The target is a STAS/SEC14 domain-containing protein from Bacteroidota.

Target sequence: MNYTITIEHELRIIRYTHSGLIKEADIGEVWKHLLAMKEFTQLNYNLFSDYRNGQLQIPVSFLQELIDFMRTIESIVKGKKQALVLDDPRNVAVSMLFEDKVNKEIGFNVKIFTTEASALRWLAI

Starting nanobody, numbered sequentially along the chain: QVQLVESGGGVVQPGRSLRLSCAASGFVFILSTMGWYRQAPGKQRELVASIDPLGDDTYYADSVKGRFTISRDNSKNTMYLQMNSLKPEDTAVYYCAKITKISRDHTERVWGQGTQVTVSS

All structures and changes in binding described here are computed predictions, not laboratory measurements.

## Trial 1: Ile30Glu/Pro53Ser/Leu54Gln

Three nonpolar binder residues become polar. Ile30 in CDR1 touches the target's Gly28 and Lys32, while in CDR2, Pro53 rests on target Phe69 and Thr72, and Leu54 on target Leu35. The combination is predicted to be deleterious, and no reliable binding pose emerges. Lost hydrophobic contact is a plausible cause, though no single swap can be blamed.

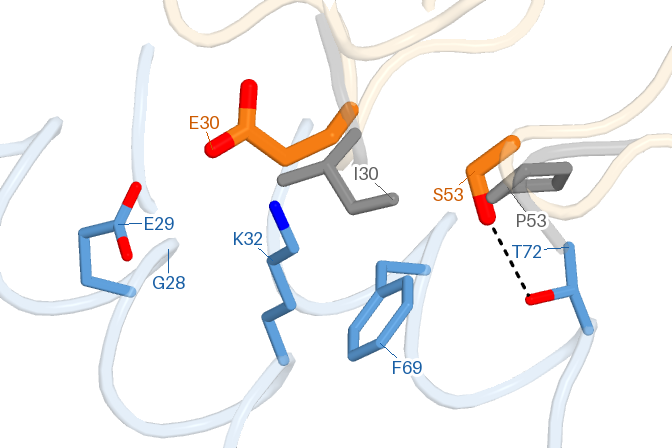
Ile30Glu and Pro53Ser near target Gly28, Lys32, Phe69 and Thr72, with old side chains gray, new ones orange and target residues blue. Throughout, dashed lines are the polar contacts of just the one model drawn; the text goes by what most predictions agree on, which may be fewer bonds.

## Trial 2: Pro53Asp

The binder's Pro53, which lies against target Phe69 and Thr72, now changes alone. The predicted effect is negative, and the nanobody cannot be placed with confidence. A carboxylate is costly to remove from water and probably makes a poor neighbor for a phenyl ring.

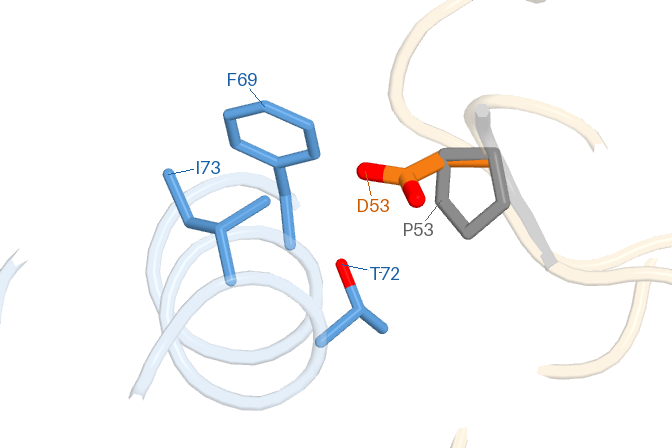
Pro53Asp laid onto the earlier design's pose, beside target Phe69, Thr72 and Ile73.

## Trial 3: Pro53Thr

Threonine, small and uncharged, replaces the same proline facing target Phe69 and Thr72. This swap is predicted to be deleterious, with an uncertain pose. Charge alone therefore seems not to explain the position's sensitivity.

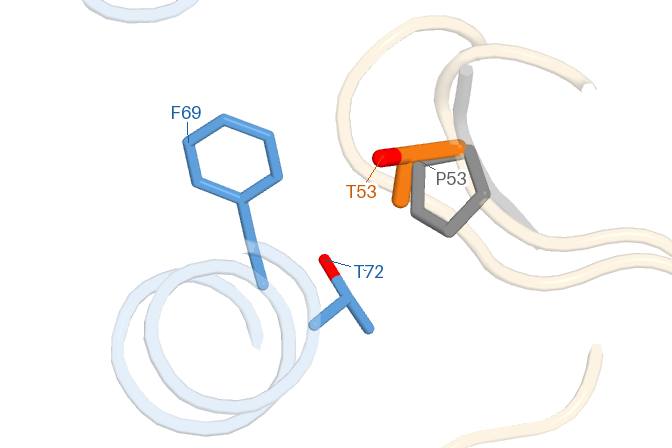
Pro53Thr with target Phe69 and Thr72.

## Trial 4: Pro53Leu

Leucine offers target Phe69 and Thr72 a larger hydrophobic partner than the binder's Pro53. Again the predicted effect is negative, and no dependable complex results. Since charged, polar and nonpolar replacements all fall short, proline's compact ring or its restraint on the loop backbone may be what matters.

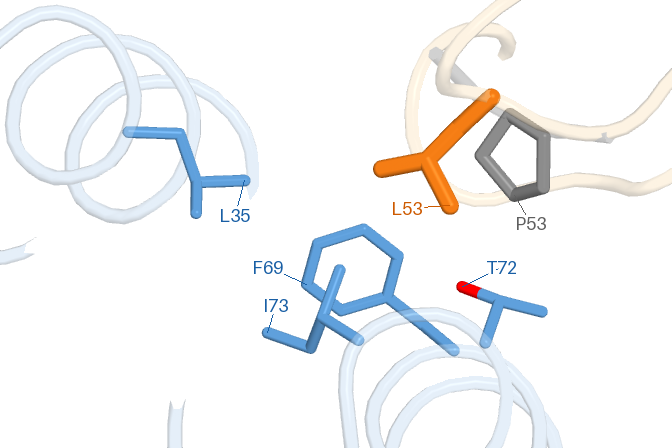
Pro53Leu superimposed on the earlier design's pose, near target Leu35, Phe69, Thr72 and Ile73.

## Trial 5: Val28Arg

In CDR1, the binder's Val28 contacts target Glu24 and Phe62. Arginine here is predicted to be deleterious, so the starting design remains the running best. The pose is too uncertain to read contacts from. Arginine could in principle pair with the glutamate, but valine may fit better against the aromatic ring.

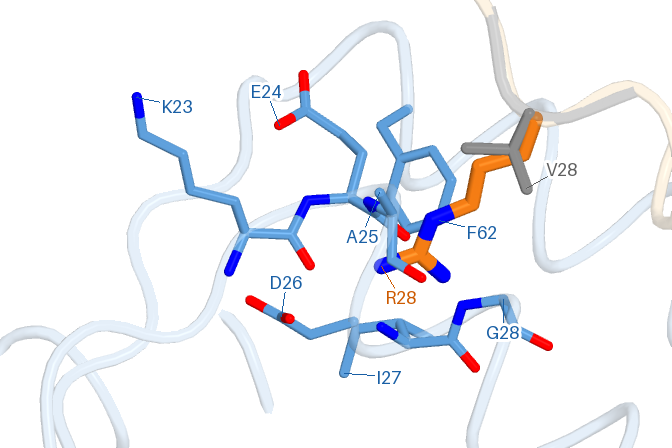
Val28Arg laid onto the earlier design's pose, with target Lys23 through Gly28 and Phe62.

## Trial 6: Asp52His

The binder's Asp52, in CDR2, has no consistent contact with the target. Swapping it for histidine is predicted to be beneficial, and the variant becomes the running best. His52 lies against target Thr72, although binder Lys101 loses a backbone hydrogen bond to target Gln64. The ring probably helps by extending the contact surface beside binder Pro53, and removing a charge may also contribute.

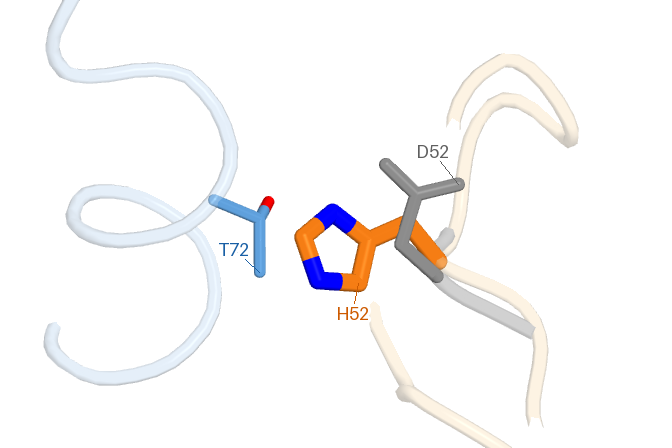
Asp52His beside target Thr72.

## Trial 7: His52Asn/Lys101Arg/His106Ser

Binder His52 touches target Thr72. In CDR3, Lys101 makes backbone hydrogen bonds to target Asp68 and Arg71, and His106 has no stable target partner. Together the swaps have a negative predicted effect and leave the pose unresolved. Losing the ring at position 52 is a reasonable suspect, but this trial does not isolate it.

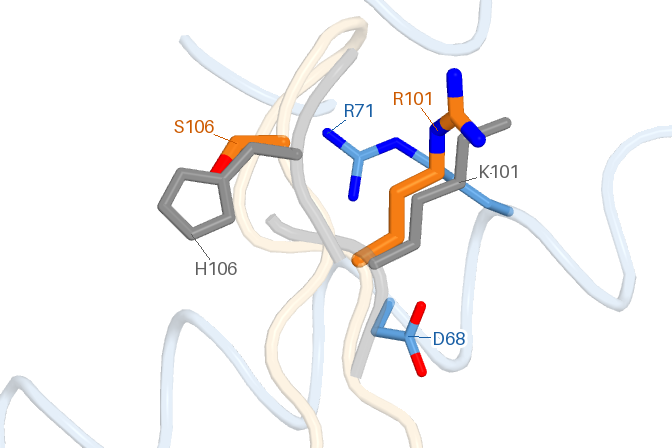
Lys101Arg and His106Ser, with target Asp68 and Arg71.

## Trial 8: Leu54Ile

The binder's Leu54, in contact with target Leu35, is exchanged for its isomer. The swap is predicted to be strongly deleterious, and there is no trustworthy pose to explain why. Isoleucine branches closer to the backbone, which may disturb the loop or its fit. Equal size and similar hydrophobicity do not make residues interchangeable.

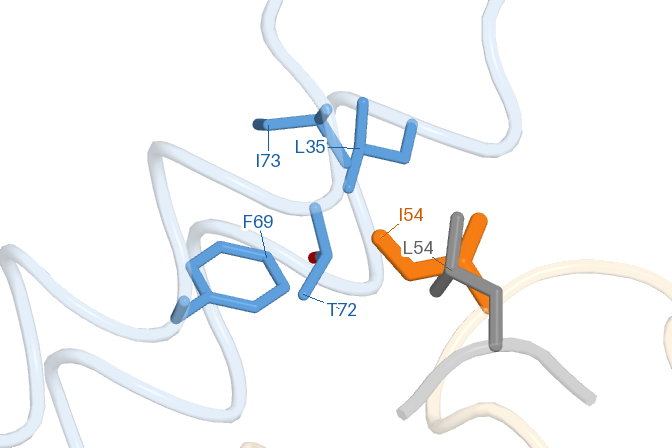
Leu54Ile near target Leu35, Phe69, Thr72 and Ile73.

## Trial 9: Ile30Phe

In the running best, binder Ile30 sits against target Gly28, Glu29 and Lys32. The predicted effect of phenylalanine is strongly positive, and the swap is carried forward. Phe30 keeps the contact with target Lys32 and reaches target Leu35 and Phe69, while binder Leu54 now meets target Ile73. The larger ring appears to bridge hydrophobic residues from two helical stretches of the target.

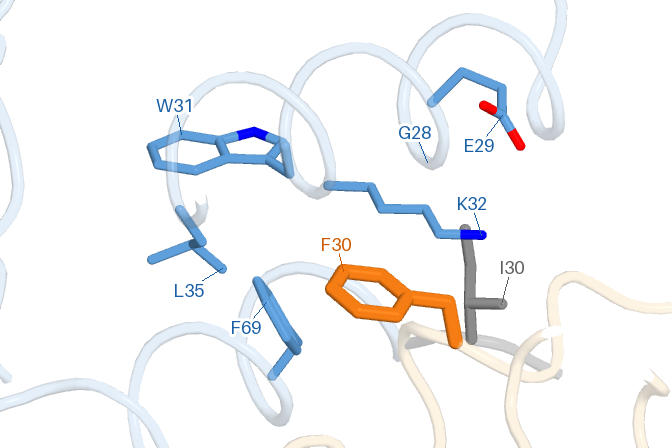
Ile30Phe among target Gly28, Glu29, Trp31, Lys32, Leu35 and Phe69.

## Trial 10: Thr100His

Thr100, in the binder's CDR3, rests on target Glu65 and Asp68. Histidine is predicted to be deleterious. It retains both contacts and adds target Gln64, but binder Ile102 loses its packing against that glutamine. The ring may be displacing a useful neighbor, so an added contact need not be a net gain.

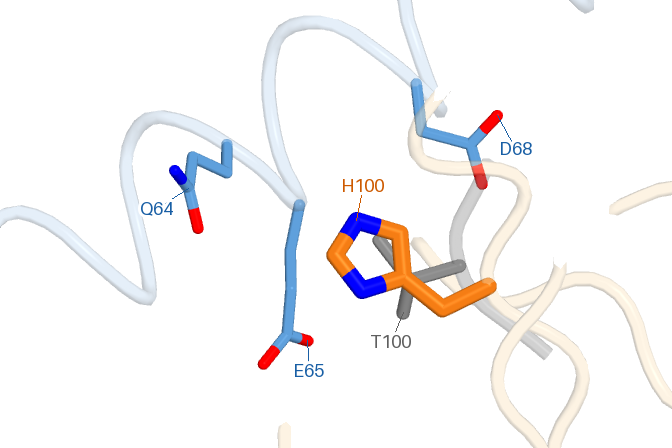
Thr100His with target Gln64, Glu65 and Asp68.

## Trial 11: Leu31Ile/Thr100Leu/Lys101Arg

Binder Leu31, in CDR1, touches target Gly28, Phe62 and Phe69. Thr100 contacts target Glu65 and Asp68, and Lys101 has backbone hydrogen bonds to target Asp68 and Arg71. The set is predicted to be beneficial, and all three swaps enter the running best.

Ile31 keeps both phenylalanines and trades target Gly28 for Glu65, while Leu100 and Arg101 retain their predecessors' partners. Better nonpolar packing at 31 or 100 could account for the gain, but their contributions are not separated.

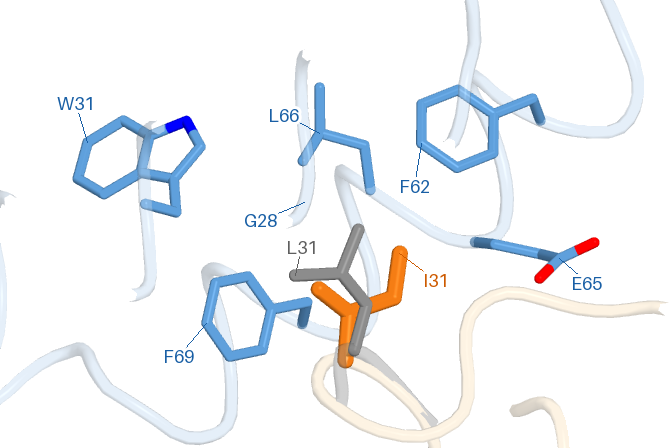
Leu31Ile among target Gly28, Trp31, Phe62, Glu65, Leu66 and Phe69.

## Trial 12: Phe30Met/Ser32Thr/Arg101Phe

On the binder, Phe30 contacts target Lys32, Leu35 and Phe69, Ser32 grazes target Glu65, and Arg101 forms backbone hydrogen bonds with target Asp68 and Arg71. The predicted effect is strongly negative.

Met30 falls back to target Gly28, Glu29 and Lys32, and binder Leu54 regains target Leu35. Thr32 makes no lasting contact. Phe101 keeps the bond to target Arg71 but only leans on Asp68. Loss of the aromatic bridge at 30 would agree with trial 9, although the other swaps may share the blame.

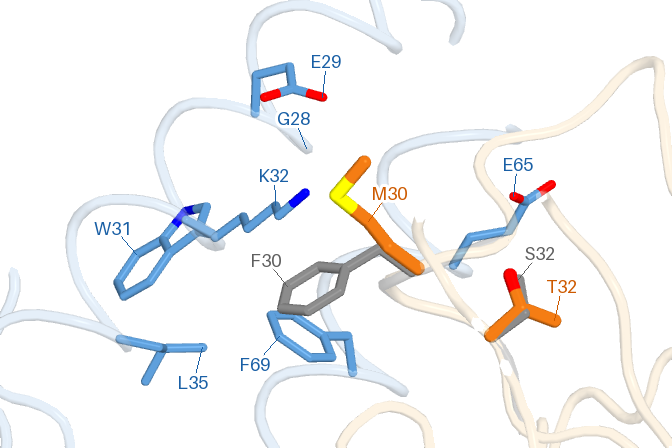
Phe30Met and Ser32Thr near target Gly28, Glu29, Lys32, Leu35, Glu65 and Phe69.

## Trial 13: Ile102Leu

The binder's Ile102, in CDR3, touches target Gln64 and makes a backbone hydrogen bond to target Arg71. Leucine is predicted to be neutral, and the running best keeps isoleucine. Leu102 still meets the glutamine but lacks the hydrogen bond, suggesting that this bond contributes little.

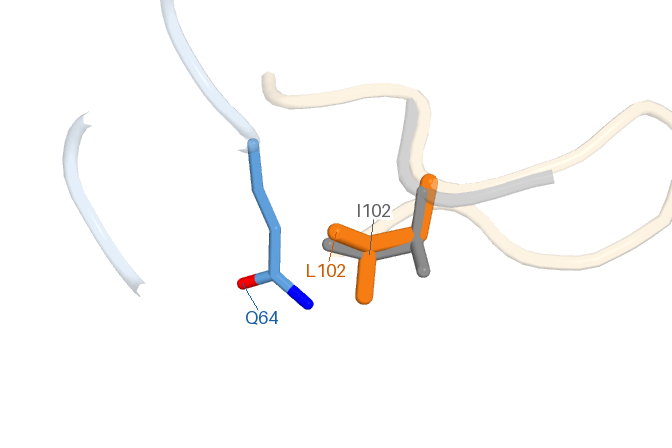
Ile102Leu beside target Gln64.

## Trial 14: Lys98Asn

Lys98, in the binder's CDR3, forms a salt bridge with target Glu65. Changing it to asparagine has a large negative predicted effect. Asn98 holds no steady contact, presumably because it is shorter and uncharged. As a lone swap, this points to the salt bridge as an anchor of the modelled interface.

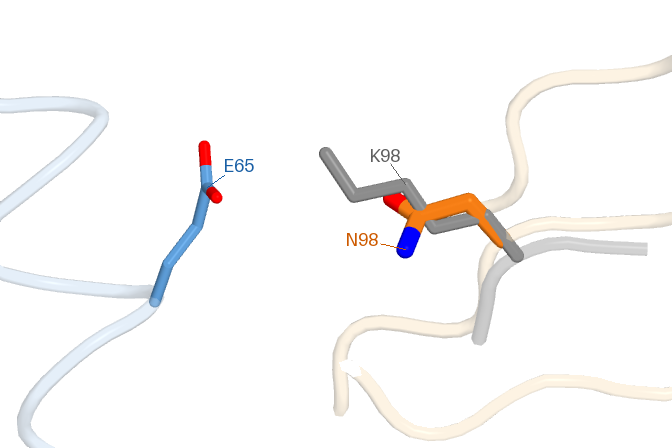
Lys98Asn with target Glu65.

## Trial 15: Phe30Tyr/Leu54Trp/Leu100Arg

Three binder side chains grow. Beforehand, Phe30 touches target Lys32, Leu35 and Phe69, Leu54 touches target Ile73, and Leu100 touches target Glu65 and Asp68. The combination is predicted to be strongly deleterious.

Trp54 spreads over target Leu35, Ile73 and Ile76, and Arg100 gains a salt bridge to target Asp68. However, Tyr30 retains only target Lys32, binder Arg101 loses its bond to target Arg71, and binder Ile102 leaves target Gln64. The added bulk may crowd out better interactions, though no one swap is shown to be responsible.

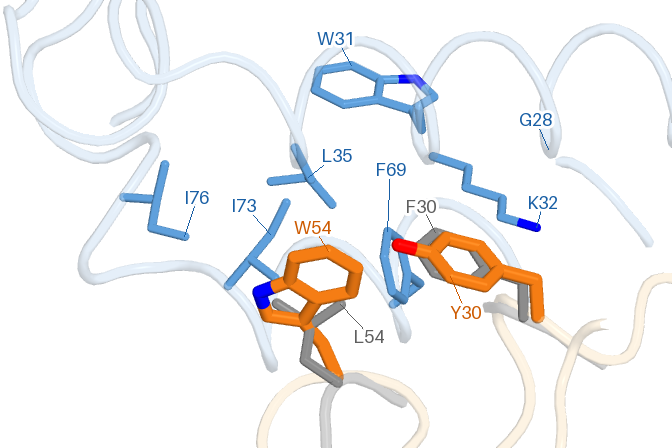
Phe30Tyr and Leu54Trp near target Lys32, Leu35, Phe69, Ile73 and Ile76.

## Trial 16: Arg101Lys

Binder Arg101, with its backbone hydrogen bonds to target Asp68 and Arg71, reverts to lysine. The reversal is predicted to be neutral, so arginine stays. Lys101 keeps only the bond to Arg71. Either long, basic residue seems adequate, which suggests that the gain in trial 11 comes mainly from one or both of the other swaps.

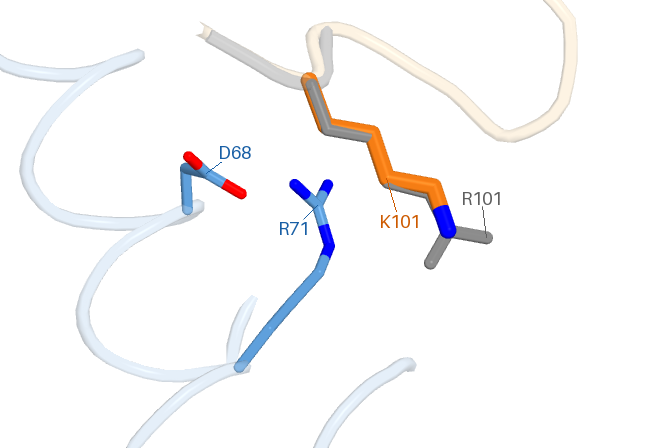
Arg101Lys with target Asp68 and Arg71.

## Trial 17: Asp56Arg/Leu100Ile/Ile102Thr

Binder Asp56, in CDR2, has no regular target contact. Leu100 lies on target Glu65 and Asp68, while Ile102 touches target Gln64 and has a backbone hydrogen bond to target Arg71. The predicted effect is negative. Arg56 finds no steady partner, Ile100 keeps only the glutamate, and Thr102 merely brushes the glutamine and arginine. Thinner CDR3 packing is a likely cause, although the charge reversal at 56 cannot be excluded.

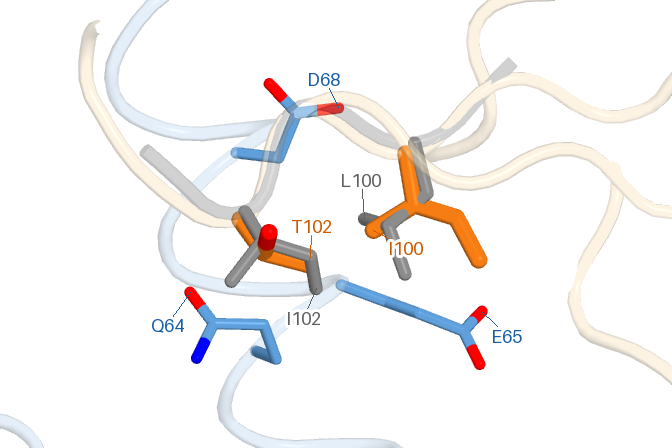
Leu100Ile and Ile102Thr near target Gln64, Glu65 and Asp68.

## What the predictions favor

The best design overall comes from trial 11 and carries Ile30Phe/Leu31Ile/Asp52His/Thr100Leu/Lys101Arg. Relative to the start, the predicted effect is strongly positive, and the interface is modelled with confidence.

Final sequence: QVQLVESGGGVVQPGRSLRLSCAASGFVFFISTMGWYRQAPGKQRELVASIHPLGDDTYYADSVKGRFTISRDNSKNTMYLQMNSLKPEDTAVYYCAKILRISRDHTERVWGQGTQVTVSS

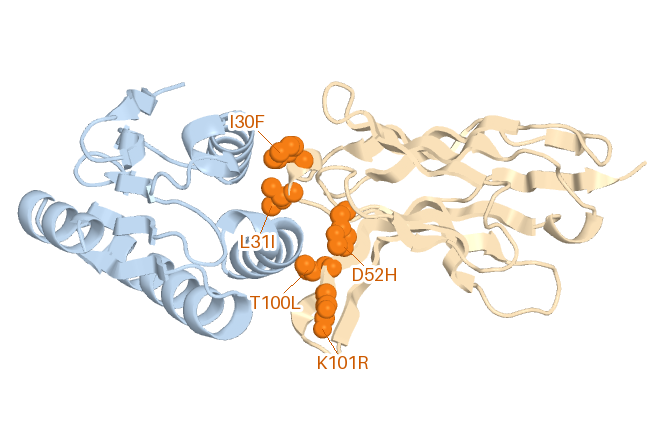
The final complex, with the target pale blue, the binder pale orange and side chains that differ from the start as orange spheres.

The predictions favor a binder that covers the target's Leu35, Phe62, Phe69 and Ile73 with closely fitting nonpolar side chains. In CDR1, that means phenylalanine at 30, supported by valine at 28 and an aliphatic residue such as isoleucine at 31. In CDR2, it means proline at 53 and leucine at 54, with histidine at 52 against target Thr72. In CDR3, they favor lysine at 98 to pair with target Glu65. Leucine at 100 belongs to the best combination but is never tested alone, while 101 accepts lysine or arginine and 102 accepts isoleucine or leucine.

The binder changes they disfavor are replacing Pro53, removing the Lys98 salt bridge, and placing arginine at 28, isoleucine at 54 or histidine at 100. Combinations that pull residue 30 away from target Leu35 and Phe69, or that thin the CDR3 packing, also fare poorly, even when they add contacts elsewhere.